# Designing a nanobody against the Smr domain of MutS2

The target was the Smr domain of endonuclease MutS2 from Lacticaseibacillus casei.

Target sequence: LDLRGERYDQAMADLDQYIDAALLAGYPSVTIIHGLGTGAIRNGVTQYLKRNRQVKTYGFAPQNAGGSGATIVNFK

Starting nanobody, numbered sequentially rather than by an antibody scheme: QVQLAESGGGLVQPGGSLRLSCSASGGTSSIDIMGWYRQAPGKQRELVASIELIGVGITNYADSVKGRFTISRDNVEKRVYLEMNNLKPEDTAVYYCNALDGRTFYWGQGTQVTVSS

Modelled complex:
């Protein structure tokens, strides 16, 4: 999911819907591209993932795959 | 609307190989993930393999196909491939291409794979 260029409130809504869809599909892992910018979207993604009980682990992508501009999410 | 077209199914002997292809058309610029599910008669549809079309290109495989199947992508053509090797009778199923675009799932019509002597 690529959230770059979105307004904060829209990005958080799109994130929530995407995570719900991914869980329903049974995907064990997904990537969220948020970019660096001011850090607002990145921080919002991090807080959402912390609160979501279906998330097992999350962390920034490898350097060759977006680095700290992208987050890899692993589900329980 | 995204439209998915599968090809490459058929009848093959045990130990044989097939390559499935799926192409996406329509509003394809926002597709996040493509993959393959399968459904054998009397069984639930199960995820076989998936690949992200954005970011790192994370791949996932069902345990039953690891080491035998390989998913790959062509991001320019919005196409994915499933190379199926060392096929077994238990791999017999209808294989469905799938795409996730934000919150919307799109499904192909399915292609029959039959592994029988």
């Amino acid at each position: 999911l690529d959230l770059r260029g979105e307004r904060y409130d829209q990005a958080m809504a799109d994130l929530d819907q995407y995570i719900d869809a991914a869980l329903l599909a049974g995907y064990p892992s997904v990537t969220i591209i948020h970019g660096l910018g001011t850090g607002a979207i990145r921080n919002g993604v991090t807080q959402y993932l912390k609160r979501n009980r279906q998330v097992k682990t999350y962390g920034f992508a490898p350097q060759n795959a977006g680095g700290s501009g992208a987050t890899i999410v692993n589900f329980k | 609307q995204v439209q998915l077209a599968e090809s490459g199914g058929g009848l093959v002997q045990p130990g044989g190989s097939l390559r499935l292809s799926c192409s996406a058309s329509g509003g394809t610029s926002s597709i996040d993930i493509m993959g393959w599910y399968r459904q054998a008669p009397g069984k639930q549809r199960e995820l076989v393999a998936s690949i992200e079309l954005i970011g790192v290109g994370i791949t996932n495989y069902a345990d039953s196909v690891k080491g035998r199947f390989t998913i790959s992508r062509d991001n320019v053509e919005k196409r994915v491939y499933l190379e199926m090797n060392n096929l077994k009778p238990e791999d017999t199923a209808v294989y469905y291409c799938n795409a996730l675009d934000g919150r919307t799932f799109y499904w192909g019509q399915g292609t029959q794979v039959t592994v029988s002597s």

Every structure and binding outcome described here was predicted by computer, not measured.

In round 1, with E52F/N98F, the binder's predicted hold on the target loosened sharply. The binder's Glu52, in CDR2, had rested against Val30 and Thr31 on a target strand, hydrogen bonding to the backbone and side chain of Thr31. Its Asn98, in CDR3, had hydrogen bonded to target Tyr27. Phenylalanine side chains cannot make those bonds, which may be why the variant had no reliable placement on the target.

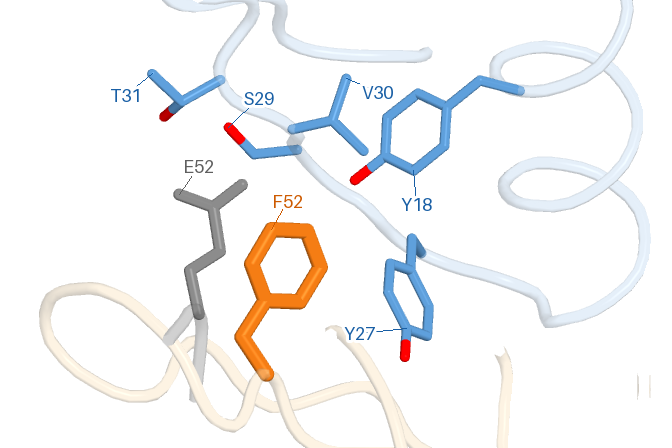
E52F near target Tyr27, Val30 and Thr31, with the old side chain in gray, the new one in orange and target residues in blue. Each close-up shows one of several predicted models, with close polar atoms joined by dashes; only those that persist from model to model count as bonds in the text.

Round 2 evaluated E52Y/V56W, and the result was predicted to bind far more loosely than the starting design. Large rings replaced both the glutamate bonded to target Thr31 and the small CDR2 valine beside target Ala65. No convincing complex emerged, and crowding at either site could have been responsible.

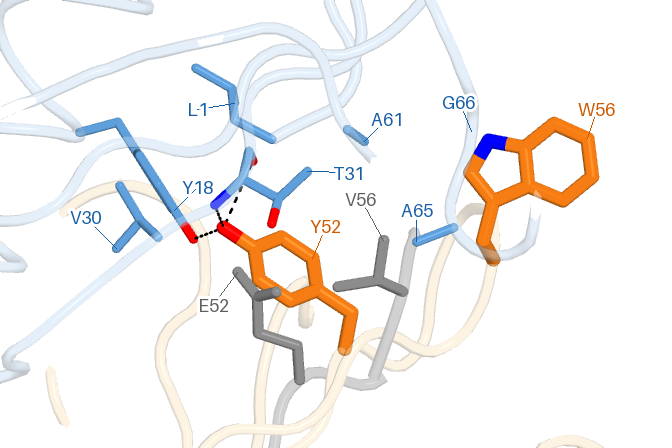
E52Y/V56W with target Val30, Thr31 and Ala65.

When round 3 introduced N98D/L100T, much looser binding was predicted, with no dependable bound structure. The binder's Leu100, in CDR3, had lain against target Tyr18 and Ala21 on a helix and Tyr27 in the following loop. Threonine offers that patch less hydrophobic surface, while aspartate at binder position 98 may have put a poorly tolerated charge next to it.

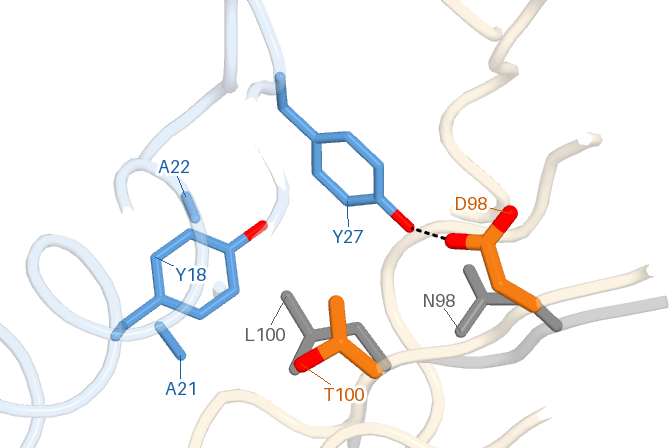
N98D/L100T with target Tyr18, Ala21, Ala22 and Tyr27.

Round 4 set V56L against the best design so far, still the starting one, and predicted binding was weaker. The binder's Val56 had touched Ala65 in a target loop, whereas the leucine variant could not be placed with confidence. Both side chains are hydrophobic, so leucine's extra length or different branching was the likely problem.

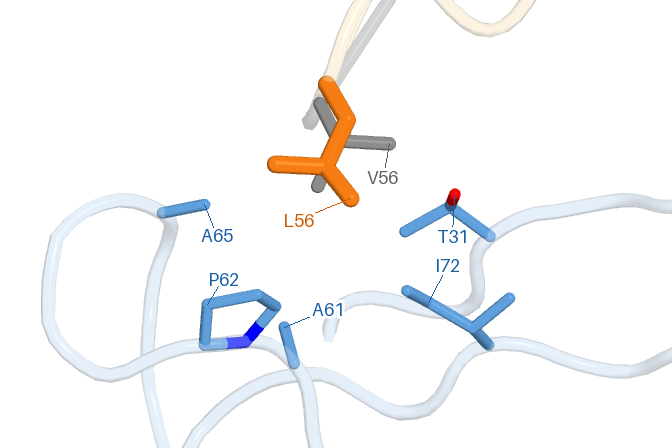
V56L with target Ala61, Pro62, Ala65 and Ile72.

With I54L/R103Y in round 5, the modelled grip loosened. The binder's Ile54, in CDR2, had contacted target Leu1 and Ile33, and its Arg103, in CDR3, had leaned on Gln17 of the target helix. One substitution reshaped a hydrophobic side chain and the other traded a flexible, charged one for a ring. The resulting complex was too uncertain to show which mattered.

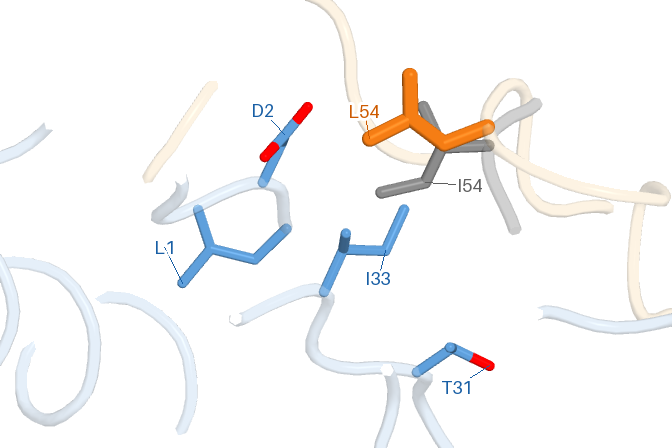
I54L with target Leu1, Asp2, Thr31 and Ile33.

The pair under test in round 6 was D32P/L100F, and it gave a far looser predicted binder than the best design so far. The binder's Asp32, in CDR1, had hydrogen bonded to the backbone of target Leu1 and touched Tyr18. Proline lacks that polar side chain and restricts the loop, while phenylalanine may have been too bulky for the leucine's place against the target helix. No clear binding arrangement remained.

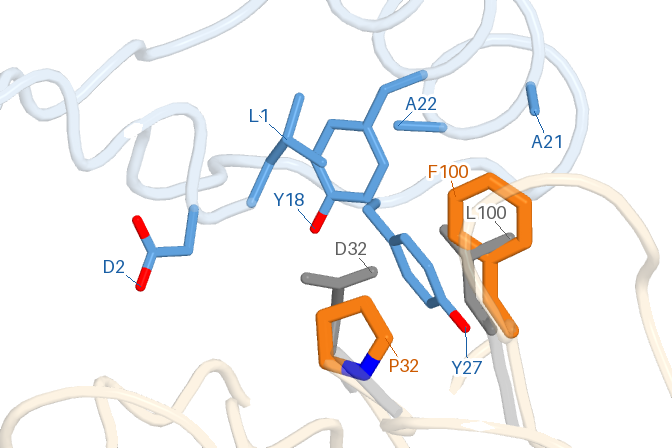
D32P/L100F with target Leu1, Tyr18, Ala21 and Tyr27.

Introducing D32E/F105H in round 7 led to looser predicted binding and an unresolved interface. The binder's Phe105, in CDR3, had covered target Ala21, Ala25 and Tyr27, a largely nonpolar surface that histidine might suit less well. The longer glutamate at binder position 32 could also have disturbed the fit beside target Leu1 and Tyr18. None of the substitutions up to this point was kept.

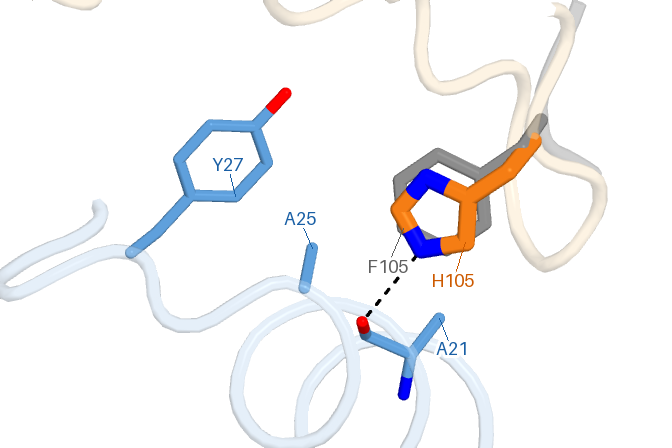
F105H with target Ala21, Ala25 and Tyr27.

Round 8 compared E52D/A99V with the best design so far, and predicted binding was stronger. The binder's shorter Asp52 kept the hydrogen bond to the side chain of target Thr31 but gave up glutamate's other contacts. In CDR3, Val99 just grazed target Tyr27, where alanine had made no consistent contact.

Elsewhere, binder Ile33 met target Val30, and framework residues Tyr37 and Leu47 settled against target Tyr27 and Pro28, respectively, although binder Ile54 lost touch with target Ile33. The nanobody may have seated itself more closely around the target's Tyr27 loop. Neither substitution could be credited alone, and both were carried forward.

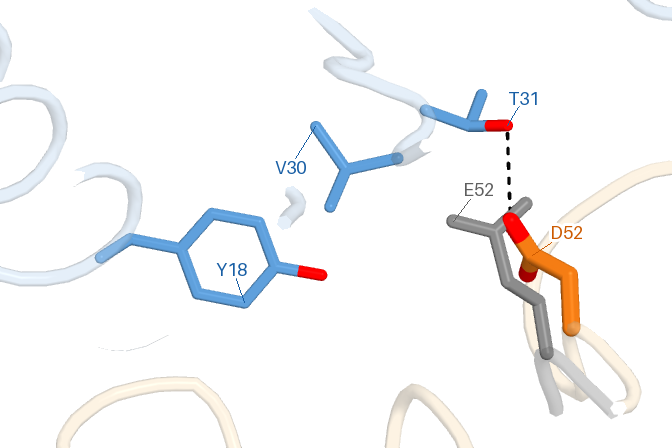
E52D with target Tyr18, Val30 and Thr31.

With G35R/R103H in round 9, the computed hold became much looser, and the binder's position was uncertain. Its Gly35, in CDR1, had made a backbone hydrogen bond to target Tyr27, so there may have been little room for arginine. Histidine also replaced the binder arginine that had lain against target Gln17. Both substitutions were dropped.

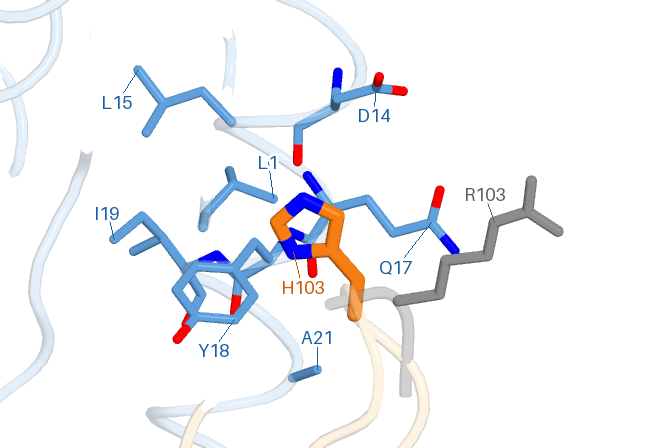
R103H, laid onto the earlier design's pose, with target Asp14, Gln17 and Tyr18.

Round 10 examined I33F/L100F, and the variant was expected to bind far more loosely than the best design so far. The binder's Ile33, in CDR1, had touched target Tyr27 and Val30, while its Leu100 had fitted among target Tyr18, Ala21, Ala22 and Tyr27. No trustworthy complex was found, perhaps because the added rings overfilled the space around the target's tyrosines.

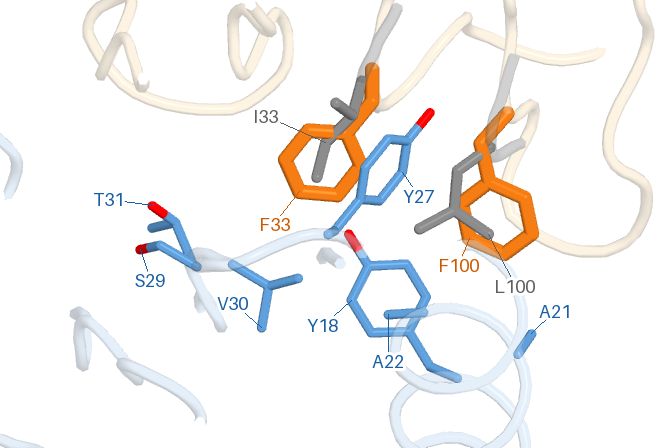
I33F/L100F with target Tyr18, Ala22, Tyr27 and Val30.

When I33P/D52E went in for round 11, predicted binding fell steeply, leaving no well-defined interface. Glutamate replaced the aspartate bonded to target Thr31, but it had been tolerated in the starting design. Suspicion therefore fell more on the proline, which could have distorted CDR1 and removed isoleucine's contacts with target Tyr27 and Val30.

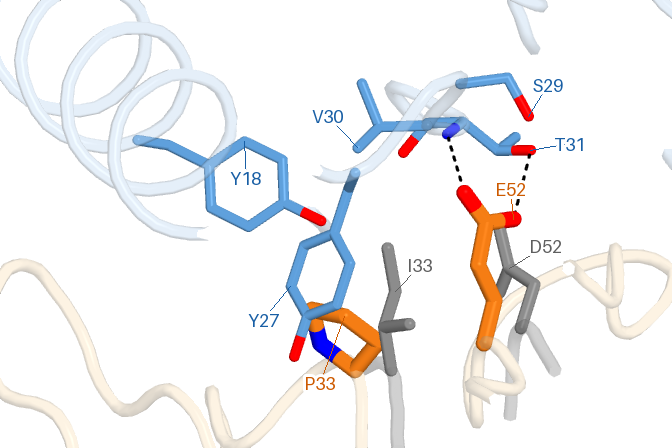
I33P/D52E with target Tyr27, Val30 and Thr31.

In round 12, R103T was weighed against the best design so far and came out far weaker in predicted binding. The binder's Arg103 had rested on target Gln17, and the threonine variant had no secure placement. Arginine's reach or charge may have mattered along a target helix that also carries Asp14, but the modest contact did not by itself explain so large a loss.

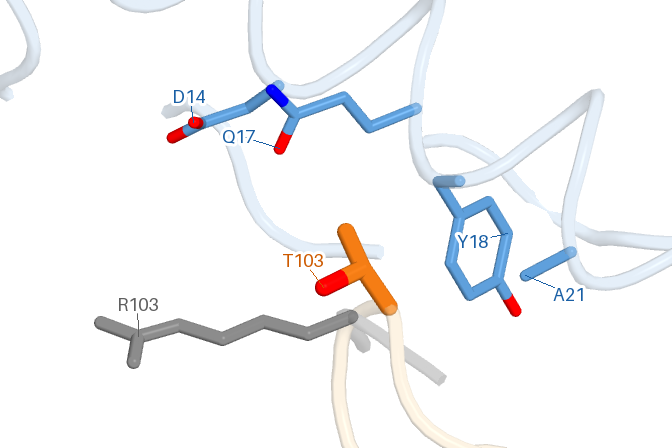
R103T with target Asp14, Gln17, Tyr18 and Ala21.

With S50N/L100G in round 13, the predicted hold slackened greatly, and no credible bound arrangement appeared. Glycine removed the side chain that had bridged the target helix and Tyr27, plausibly leaving a gap. The binder's Ser50, in CDR2, had touched the same tyrosine, and asparagine may have crowded it. The round 8 design remained the best so far.

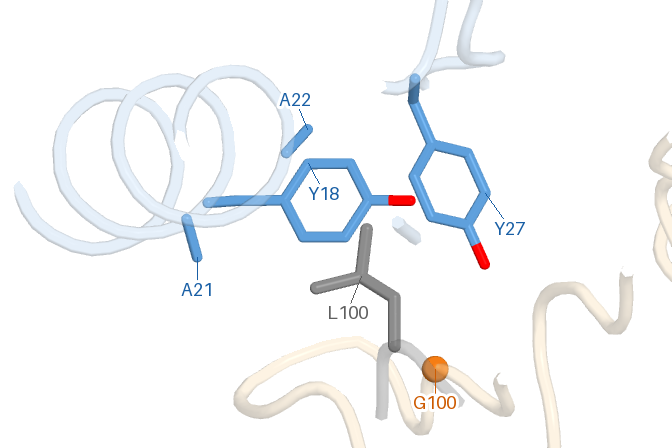
L100G with target Tyr18, Ala21, Ala22 and Tyr27.

Round 14 evaluated I54V/G102R, which produced a tighter predicted binder than the best design so far. In CDR3, Gly102 had only brushed target Leu1 and Tyr18. Arg102 lay against target Leu1, hydrogen bonded to the backbone of Asp2 and formed salt bridges with Glu6 and Asp14. At binder position 54, valine touched target Ile33 where isoleucine had touched Leu1, and binder Phe105 lost its contact with target Ala21.

A long, positive side chain reaching acidic partners was the likelier source of the gain, though the substitutions were not tested separately. Both were kept.

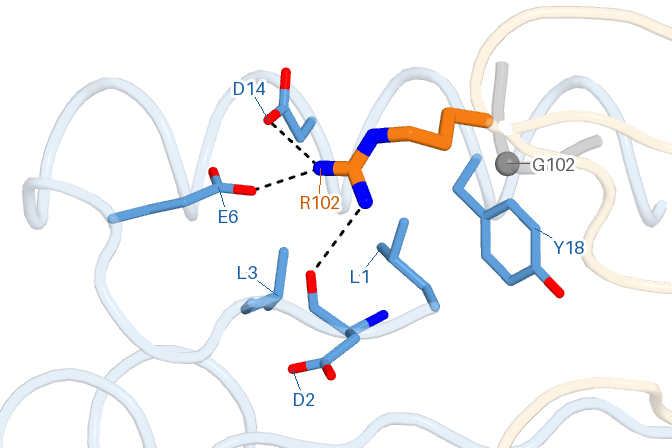
G102R with target Leu1, Asp2, Glu6 and Asp14.

Introducing D32N in round 15 gave tighter predicted binding. The binder's Asn32 stayed against target Tyr18 but lost aspartate's hydrogen bond to the Leu1 backbone, while the backbone bond from binder Gly35 to target Tyr27 reappeared. Asparagine keeps aspartate's size without its charge, which may have suited a site near the target's acidic residues. The substitution was carried forward.

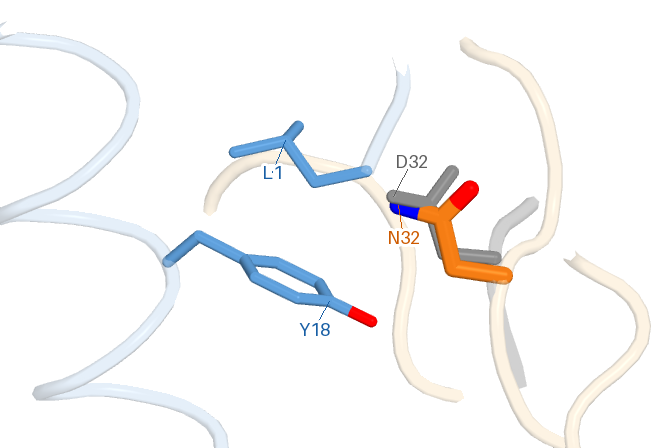
D32N with target Leu1 and Tyr18.

Round 16 put I33R/D101R up against the best design so far, and computed binding was far weaker. The binder's Ile33 had pressed against target Tyr27, and its Asp101, in CDR3, had only skimmed target Tyr18. Long, charged side chains may have fitted poorly beside these rings, but there was no reliable complex in which to check.

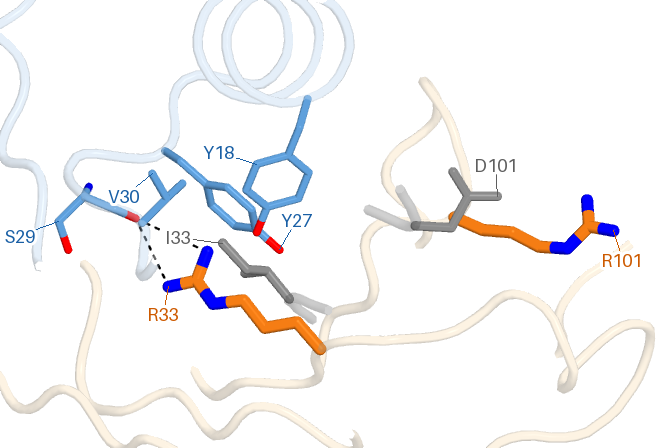
I33R/D101R with target Tyr18, Tyr27 and Val30.

With I58V/F105Y in round 17, the predicted hold was essentially unchanged. In CDR2, Ile58 had sat against target Ile72, whereas the smaller valine made only glancing contact with target Ser29, Thr31 and Ile72. The binder's Tyr105 covered target Leu24 and Ala25 just as phenylalanine had, suggesting that either ring could serve. The pair was not adopted.

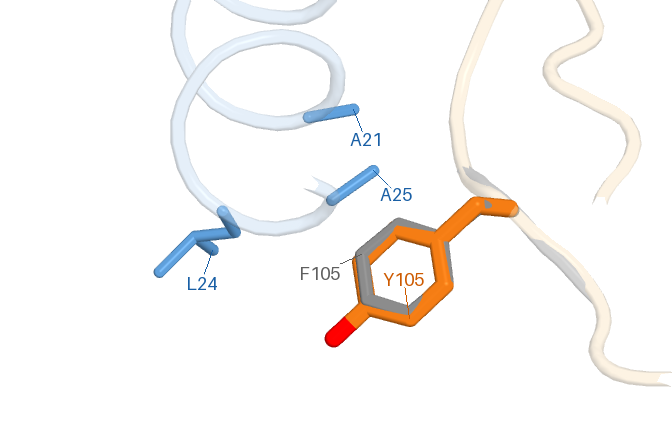
F105Y with target Ala21, Leu24 and Ala25.

The best design overall was the one from round 15. It carried D32N/E52D/I54V/A99V/G102R and was predicted to bind far better than the starting nanobody.

Final sequence: QVQLAESGGGLVQPGGSLRLSCSASGGTSSINIMGWYRQAPGKQRELVASIDLVGVGITNYADSVKGRFTISRDNVEKRVYLEMNNLKPEDTAVYYCNVLDRRTFYWGQGTQVTVSS

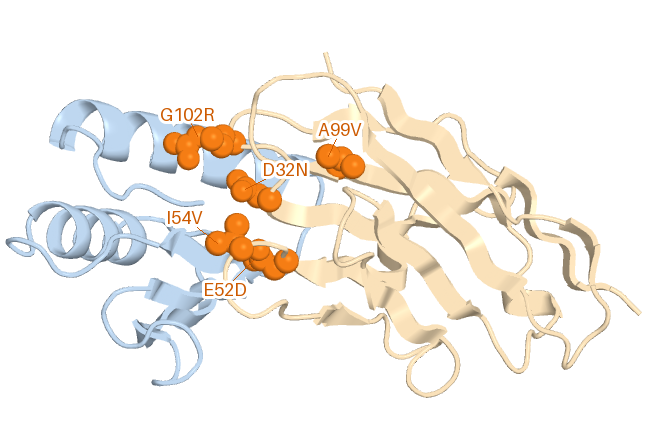
The whole final complex, with the target in pale blue, the binder in pale orange and the side chains that differ from the start as orange spheres.

The predictions favored a binder that surrounded the target's Tyr27. Binder residues Ile33, Gly35, Tyr37, Leu47, Ser50, Asn98 and Leu100 did so through a mix of hydrophobic contacts and hydrogen bonds, with Leu100 also spanning to the target helix. Along that helix, the favored binder had a neutral Asn32 against Tyr18, a long Arg103 against Gln17, and phenylalanine or tyrosine at position 105 over Leu24 and Ala25.

In CDR2, the predictions favored a short hydrogen bond acceptor, Asp52, facing target Thr31, along with compact, branched hydrophobic side chains at positions 54, 56 and 58. In CDR3, they favored a positive Arg102 reaching target Glu6 and Asp14. The binder's Asp52 arrived with Val99, and its Arg102 with Val54, so the evidence supported them as pairs.

The clearest things to avoid were leucine at binder position 56 and threonine at 103, each of which weakened predicted binding by itself. Paired substitutions argued more tentatively against rings at 52 or 98, and against replacing the binder's Ile33, Gly35 or Leu100. On the whole, the predictions favored preserving the close fit around target Tyr27 and placing added positive charge where the target had acidic residues to meet it.